The target is a DUF6483 family protein from Clostridium.

Target sequence: MDIEKIIKDIGKVGAKVLLNKNEKKRESVEFGQVNSIEILKGVLKRLVEEKNYSKAEDILFNELENKTSEELYNIAVEFYNLLLEKSDDDLKGGNFSKEEAQQGLEDIKRFKK

Starting nanobody (VHH), numbered sequentially along the chain: QVQLQESGGGLVQAGGSLRLSCAASGRTLRRYGMGWFRQAPGKEREFVAAVSRNGGSTYYADSVKGRFTISRDNAKNTVFLQMNSLKPEDTAVYYCAGPLLLRGPLEEEEVAYWGKGTQVTVSS

The two are predicted to dock like this:
Amino acid sequence: MDIEKIIKDIGKVGAKVLLNKNEKKRESVEFGQVNSIEILKGVLKRLVEEKNYSKAEDILFNELENKTSEELYNIAVEFYNLLLEKSDDDLKGGNFSKEEAQQGLEDIKRFKK
Amino acid sequence: QVQLQESGGGLVQAGGSLRLSCAASGRTLRRYGMGWFRQAPGKEREFVAAVSRNGGSTYYADSVKGRFTISRDNAKNTVFLQMNSLKPEDTAVYYCAGPLLLRGPLEEEEVAYWGKGTQVTVSS
Repeated sequence: MDIEKIIKDIGKVGAKVLLNKNEKKRESVEFGQVNSIEILKGVLKRLVEEKNYSKAEDILFNELENKTSEELYNIAVEFYNLLLEKSDDDLKGGNFSKEEAQQGLEDIKRFKK
Repeated sequence: QVQLQESGGGLVQAGGSLRLSCAASGRTLRRYGMGWFRQAPGKEREFVAAVSRNGGSTYYADSVKGRFTISRDNAKNTVFLQMNSLKPEDTAVYYCAGPLLLRGPLEEEEVAYWGKGTQVTVSS
């Protein structure tokens, strides 16, 4: 389990997304264990809502390069499909494009095995 | 469709410095490692330096360690090679290259894009 690694990577890339955010309203679960996949999903979702697509992508690739899994690969596919559902204007507003999203969806195949 | 364009080459005296730049167009390369290779006349192309996609890891050929520094600026889709303490043996055409997979031995066959090269000549 790479929970401490995920937390460190999140802290290095997005300082404002530390584990003390509102998403941590389920703090009783945190006393037993933190689900690193759910933390990652929350961070990615928030960055996409903020139109910070490139930072979300960087965090995702940091995790993929560190340790891949079927779950993490599926998260990456879901991430790019979410971006491909957005309008061209939404993506452009975050300095991104559908072409980049399609390239990203192809680029993550190297982690599928 | 991807164009890699090197600049910054030229003639310099031994002991001098040059900074090479490689700008990419047509595709964002921030998801891949990038690198520099060089080829002297009559010799095979050889690895010089590589940098991971986020700049966190760098790799150098033994012949350039301590003298060359690779870096990247992903916002500008650009890779740099700072070359200090240049020697006549560094004379070559320098190529920007990528994507590189930095998970094992570097193989030229796995490089999808090469720049056209920039000449570096170091006089004695």

All structures and binding effects described here were predicted by computation, and none was measured.

## Design 1: L101V

The first replacement shortened L101, in the binder's CDR3 loop, to valine. The starting nanobody could not be placed reliably on the target, so the leucine had no known partners. The change was predicted to be tolerated, with binding about the same. Placement remained uncertain, and the starting sequence stayed as the template, the best design so far and the basis for the next replacement.

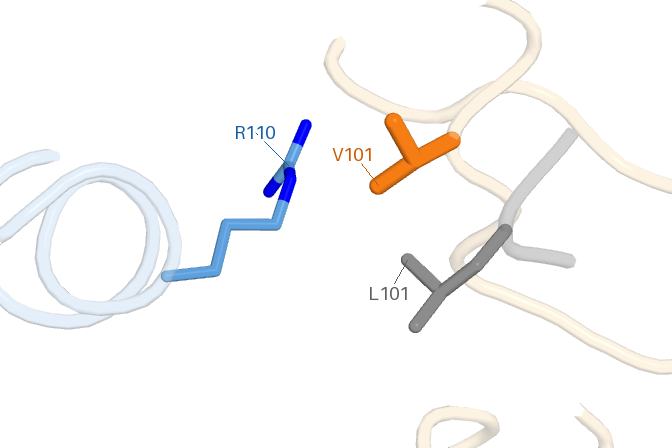
L101V near target R110, with the old side chain in gray, the new one in orange and the target in blue. The close-ups each come from a single predicted structure, whose polar contacts are dashed; only those that persist from model to model count as bonds in the text.

## Design 2: R30T

In CDR1, binder R30, also without assignable contacts, became a small, neutral threonine. Computed binding went down, and the template was kept. Losing the positive charge may have mattered, but there was no dependable pose to support that idea.

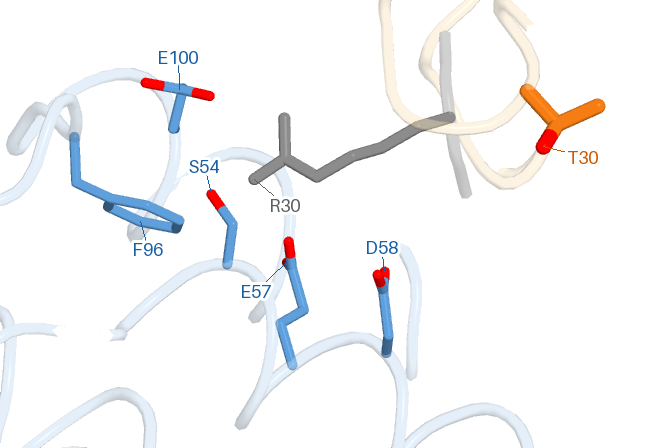
R30T with target S54, E57, D58, F96 and E100.

## Design 3: Y32K

A flexible, charged lysine replaced the aromatic Y32 of the binder's CDR1, whose partners were likewise unknown. This design underperformed in silico and was dropped. Neither version had a trustworthy placement, so contacts could not explain the decline.

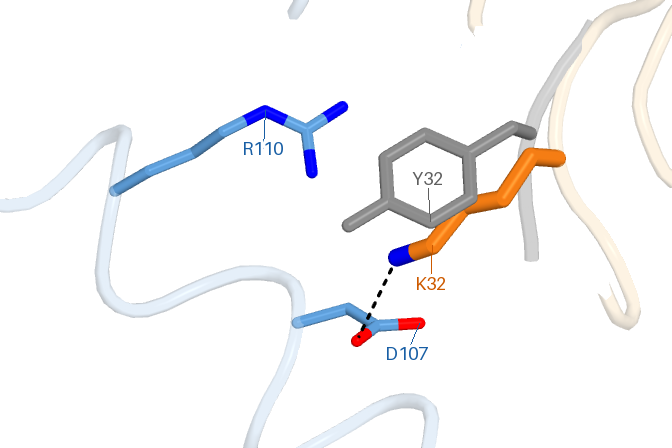
Y32K with target D107 and R110, the old binder superimposed on the new pose.

## Design 4: P99A

Binder P99, near the start of CDR3 and without defined contacts, was changed to alanine. The replacement was predicted to be advantageous, and this design became the template. The nanobody could now be placed on the target, although A99 itself made no consistent contact. Proline restricts the backbone, so removing it may have let neighboring loop residues settle against the target.

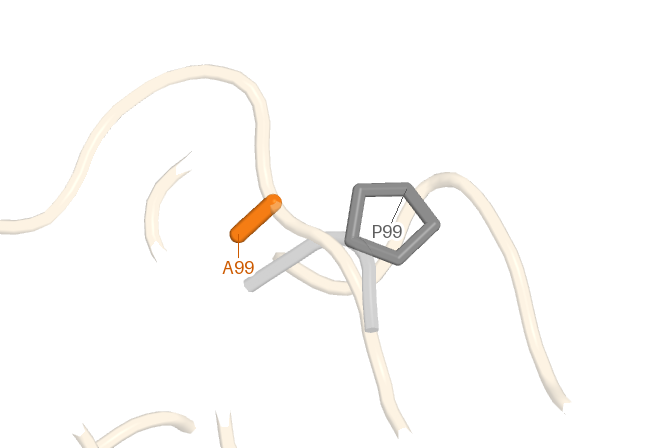
P99A, with no target residue near enough to be drawn.

## Design 5: L100I

In the new template, binder L100 in CDR3 rested against target D107 and R110. It was replaced by its isomer, isoleucine. Computed binding rose sharply, and L100I was carried forward with P99A.

I100 lay against target D107, while its neighbor, binder L101, gained packing with target F61, L64 and F111. Isoleucine branches closer to the backbone than leucine does, and it probably helped by steering the adjacent residue onto this hydrophobic patch.

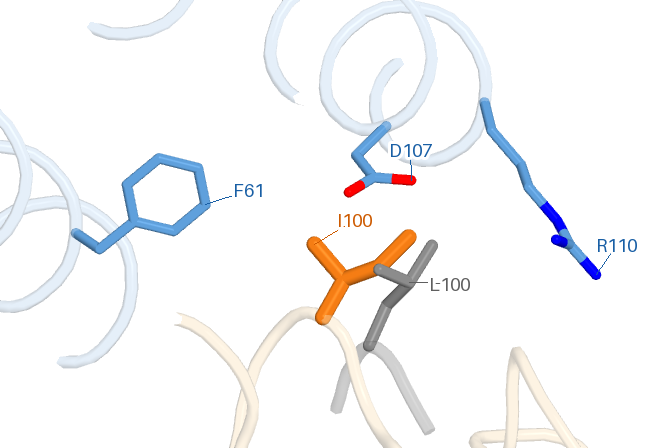
L100I with target F61, D107 and R110.

## Design 6: R27N

Binder R27 in CDR1, which hydrogen-bonded to target Q103, was exchanged for asparagine. The replacement was predicted to destabilize the complex and was not kept. N27 only grazed target E100, and was probably too short to take over the arginine's role. Farther away, binder L101 left target F61, and binder A112 lost its backbone hydrogen bond to target R110.

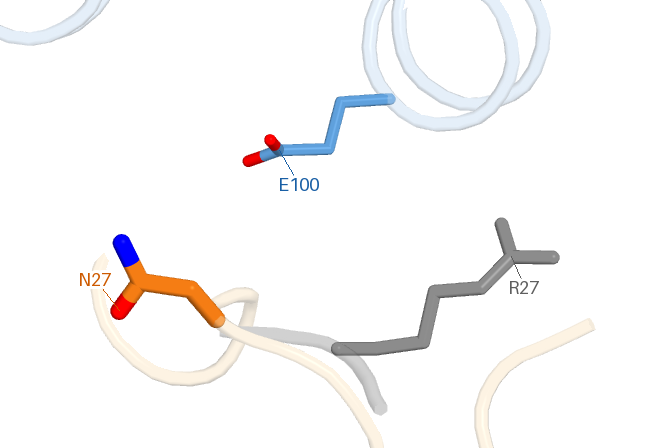
R27N with target E100, the old binder superimposed on the new pose.

## Design 7: L102E

Glutamate took the place of binder L102, a CDR3 residue whose backbone hydrogen-bonded to target E65. The design underperformed the template by a wide margin in silico.

E102 found no lasting partner. Binder I100 gained packing with target R110, but binder R53 lost its contacts with target F61 and N62, and the backbone of binder Q1 lost its bond to target Q103. Repulsion from target E65 may have contributed, though simply removing the leucine could also have unsettled the loop.

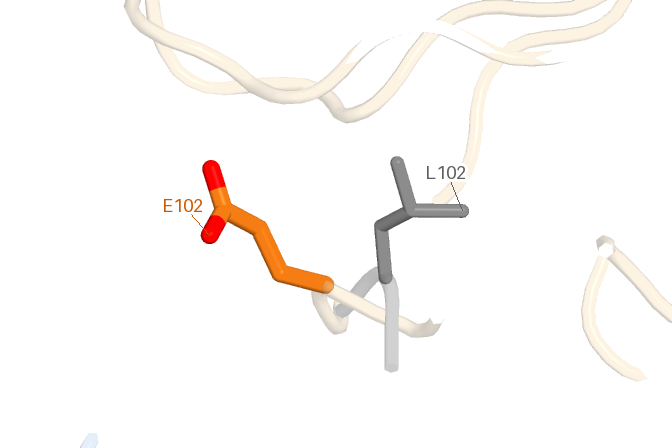
L102E, with the old binder superimposed on the new pose and no target residue near enough to be drawn.

## Design 8: Y113L

Binder Y113, at the end of CDR3, formed hydrogen bonds with target Q103 and D107. Replacing it with leucine was predicted to be severely damaging, and the template stood.

L113 had no persistent contact. Binder I100 picked up target F61, but binder L101 came away from target F61 and L64, and binder Q1 from target Q103. Leucine has neither tyrosine's reach nor its hydroxyl group, so the loop likely lost a polar anchor.

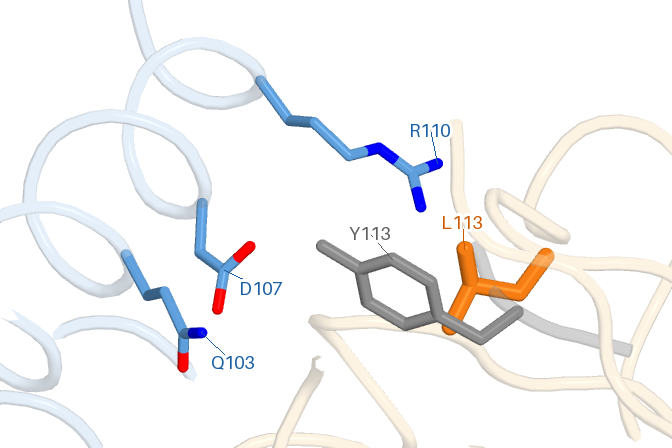
Y113L with target Q103, D107 and R110.

## Design 9: R103W

In CDR3, binder R103 hydrogen-bonded to the backbone of target L64 and E65. With tryptophan in its place, computed binding fell steeply, and the design was set aside. The nanobody could no longer be positioned with confidence. Arginine's flexible chain and hydrogen-bond donors suit exposed backbone carbonyls, which a bulky, rigid ring probably could not engage in the same way.

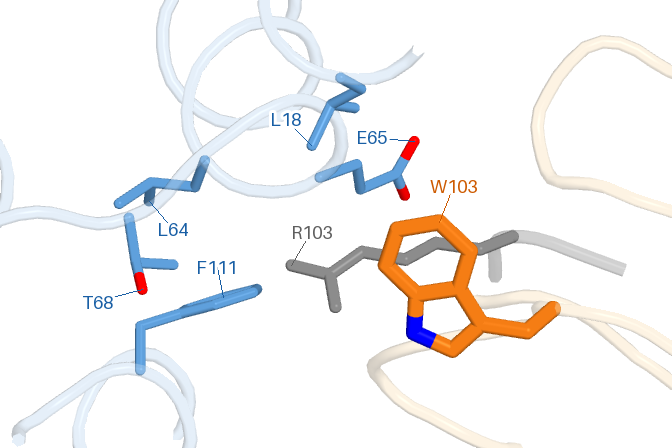
R103W with target L18, L64, E65, T68 and F111.

## Design 10: R53K

Binder R53 in CDR2 lay against target F61, formed a salt bridge with E65, and hydrogen-bonded to N62 and the backbone of D58. It was changed to lysine. This was predicted to destabilize the complex greatly, so the arginine stayed.

K53 held on to target N62 and E65 but not D58 or F61. Binder I100 gained target R110 and F111, while binder L101 lost target F61 and L64. Charge alone was apparently insufficient: arginine's flat guanidinium group can lie on an aromatic ring while donating hydrogen bonds in several directions, which lysine does less well.

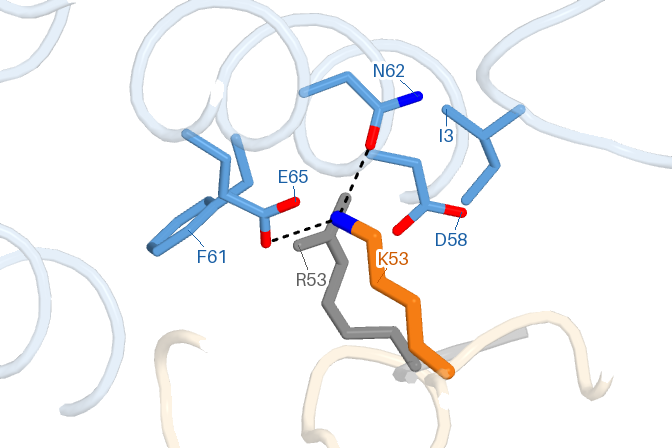
R53K with target I3, D58, F61, N62 and E65.

## Design 11: L102N

Binder L102, with its backbone bond to target E65, was this time replaced by neutral asparagine. The design fell far short of the template in silico. N102 made no stable contact, and although binder I100 gained packing, binder R53 lost target F61 and binder L101 lost target F61 and L64.

Since both asparagine and glutamate were so costly, charge repulsion could not be the whole explanation. The hydrophobic leucine more likely supported the shape of CDR3.

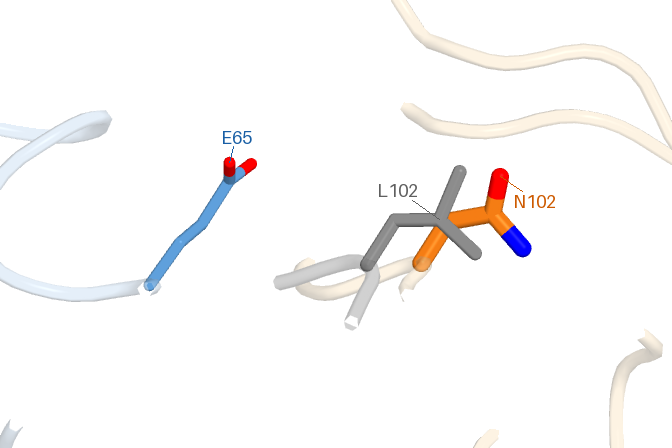
L102N with target E65.

## Design 12: R103Q

Glutamine replaced binder R103, the arginine bonded to the backbone of target L64 and E65. Computed binding went down, though less than with tryptophan, and the template was unchanged.

The new glutamine still reached the backbone of target E65 but not that of L64. Binder I100 and L101 both gained contact with target R110, while L101 left target F61 and L64. A shorter, neutral donor seemed able to do only part of the arginine's job.

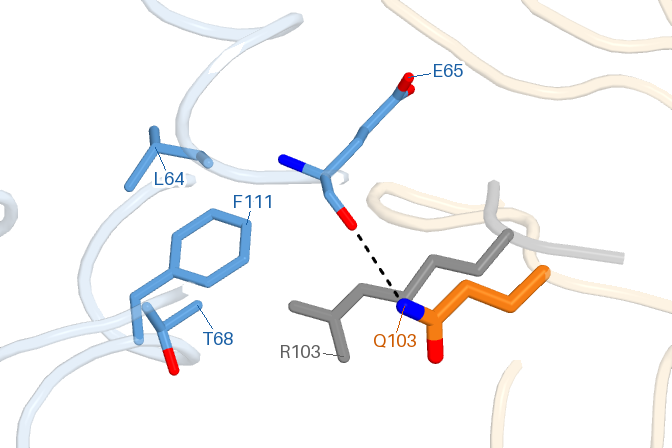
R103Q with target L64, E65, T68 and F111.

## Design 13: L101F

Binder L101 sat among target F61, L64, E65 and F111, and was enlarged to phenylalanine. The replacement was predicted to be damaging and was discarded. F101 touched the same residues, and binder I100 even gained target F111, so the contacts did not explain the result. The larger ring may have fitted the patch less comfortably.

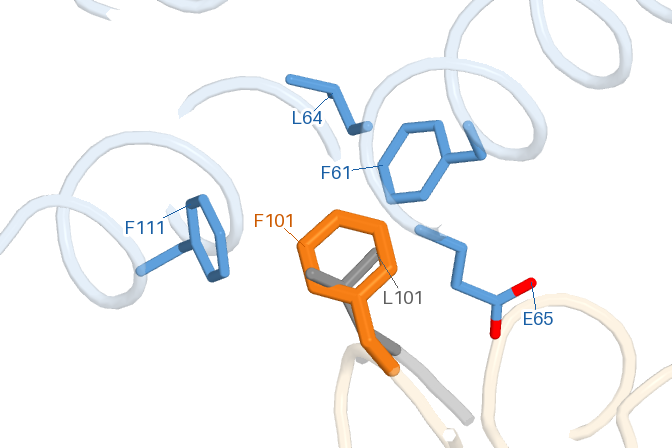
L101F with target F61, L64, E65 and F111.

## Design 14: L101I

The same binder leucine, nestled against target F61, L64, E65 and F111, next became isoleucine. This design underperformed the template in silico.

I101 retained all those partners except F61. Binder R27 gained a salt bridge with target E99 and binder I100 packed more widely, but the backbone bonds from binder L102 to target E65 and from binder A112 to target R110 disappeared. The exchange that helped at position 100 did not transfer, suggesting that local shape mattered more than hydrophobicity alone.

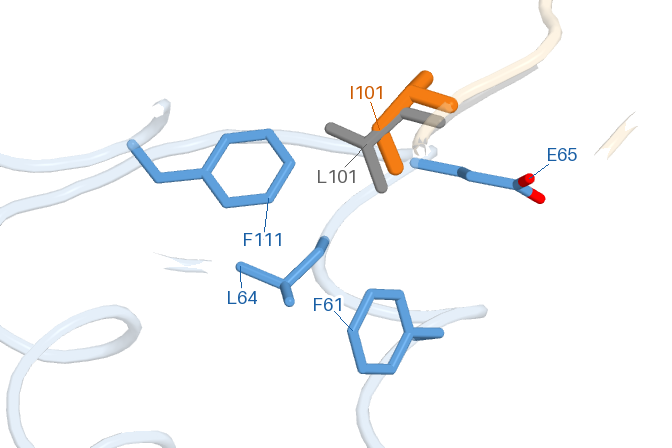
L101I with target F61, L64, E65 and F111.

## Design 15: L101P

Proline was then substituted for binder L101, again at the patch formed by target F61, L64, E65 and F111. It was predicted to stabilize the complex greatly, and it joined P99A and L100I in the template.

P101 touched only target E65 and F111. Hydrogen bonds were lost from binder L102, R103 and A112 to target E65, L64 and R110, respectively. In CDR1, however, binder R31 gained a salt bridge with target E100 and packing against target Q103 and G104. Proline's ring may have fixed CDR3 in a shape that seated CDR1 better, a constraint that the other side chains tried here could not impose.

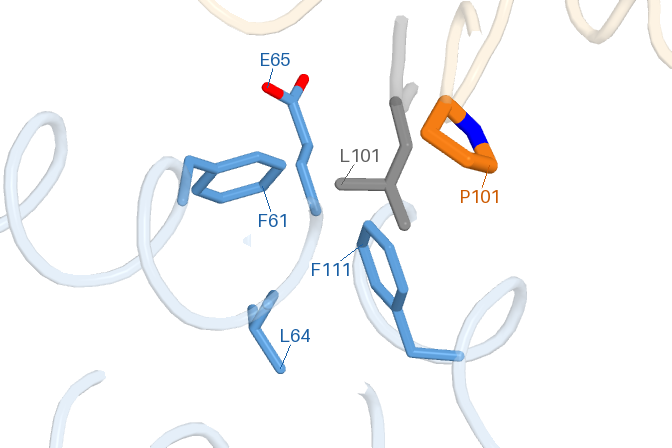
L101P with target F61, L64, E65 and F111.

## Design 16: R27N

In this template, binder R27 only brushed target E99, E100 and Q103. Asparagine was tried again. Computed binding dropped sharply, and the arginine was retained.

N27 lay against target E100 and made a backbone hydrogen bond to it. Binder R31, however, traded its salt bridge with target E100 for a bond to that residue's backbone and lost its packing on target Q103, while binder R30 lost its salt bridge with target D58. Despite its light contacts, R27 may have helped orient CDR1 over this acidic surface.

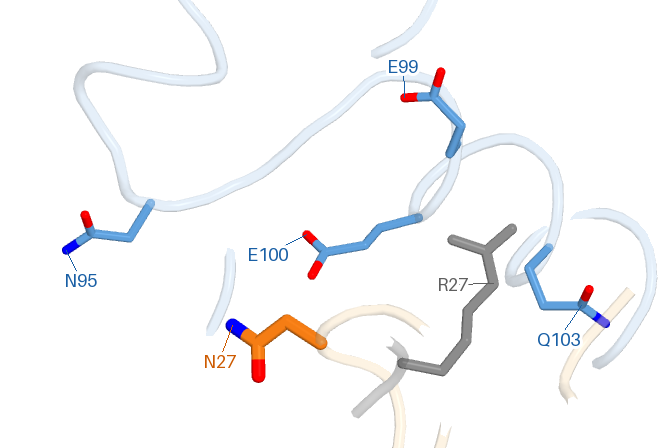
R27N with target N95, E99, E100 and Q103.

## Design 17: R30Q

Binder R30 formed salt bridges with target E57 and D58, and both leaned on and hydrogen-bonded to target S54. Changing it to glutamine was predicted to be highly damaging, and the template stayed. No reliable pose remained. Glutamine can make hydrogen bonds but not salt bridges, so the charge pairing was probably important for holding the nanobody in place.

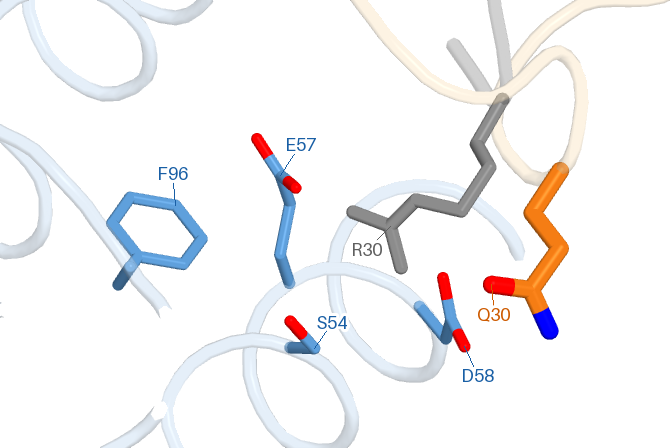
R30Q with target S54, E57, D58 and F96.

## Design 18: R30S

Serine replaced the same binder arginine, the partner of target S54, E57 and D58. The design underperformed the template heavily in silico, and its placement was uncertain. Threonine, glutamine and serine had all lowered predicted binding here, consistent with a need for a long, positively charged side chain.

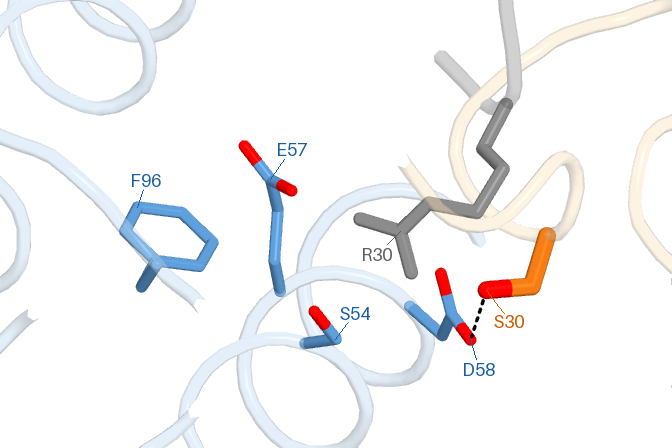
R30S with target S54, E57, D58 and F96.

## Design 19: I100Q

Binder I100, by now packed against target D107, R110 and F111, was changed to glutamine. The replacement was predicted to destabilize the complex strongly and was not adopted.

The glutamine instead touched target F61 and made a backbone hydrogen bond to target R110. Binder R27 and R31 gained contacts with target Q103, but binder Q1 and V2 lost theirs, and binder V111 lost its backbone bond to target R110. A flexible polar chain probably could not reproduce the compact packing of isoleucine.

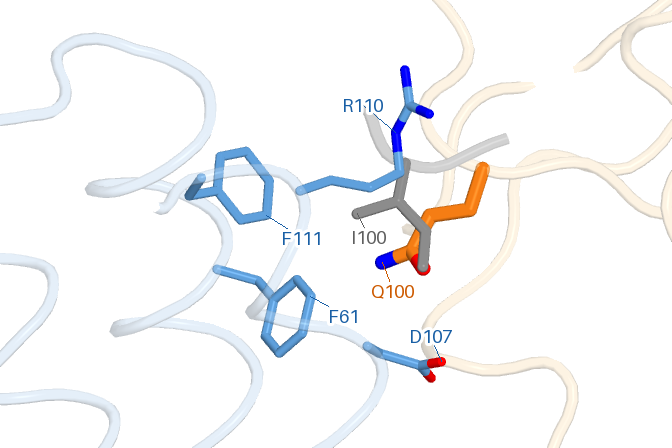
I100Q with target F61, D107, R110 and F111.

## What the predictions favor

The best overall was design 15, carrying P99A, L100I and L101P. It far outperformed the starting nanobody in silico and had a confidently predicted interface.

Final sequence: QVQLQESGGGLVQAGGSLRLSCAASGRTLRRYGMGWFRQAPGKEREFVAAVSRNGGSTYYADSVKGRFTISRDNAKNTVFLQMNSLKPEDTAVYYCAGAIPLRGPLEEEEVAYWGKGTQVTVSS

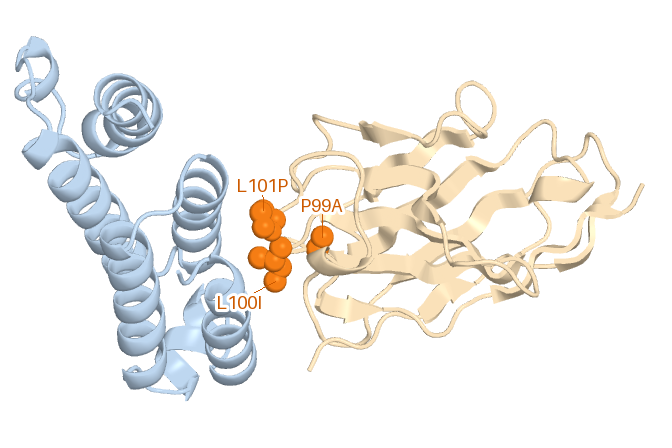
The whole final complex, with the target in pale blue, the binder in pale orange and the side chains that differ from the start as orange spheres.

In the binder's CDR3, the predictions favor alanine at 99, isoleucine at 100 and proline at 101, a compact nonpolar stretch whose latter two residues meet target F111 and its surroundings. They also favor leucine at 102, probably for loop shape, arginine at 103 to reach the backbone of target E65, and tyrosine at 113 to hydrogen-bond with target Q103 and D107.

Against the target's acidic helices, they favor arginines. Binder R30 pairs with target E57 and D58, and binder R53 with target D58 and E65 while lying on F61. Arginine is also preferred over asparagine at binder position 27. Binder R31 bridges to target E57, E100 and D107, although it was never replaced, and binder Y32 adds a hydrogen bond to target D107.

The changes to avoid in the binder, according to these predictions, are neutral residues at 30 or 103, lysine at 32 or 53, polar residues at 100 or 102, phenylalanine or isoleucine at 101, and leucine at 113.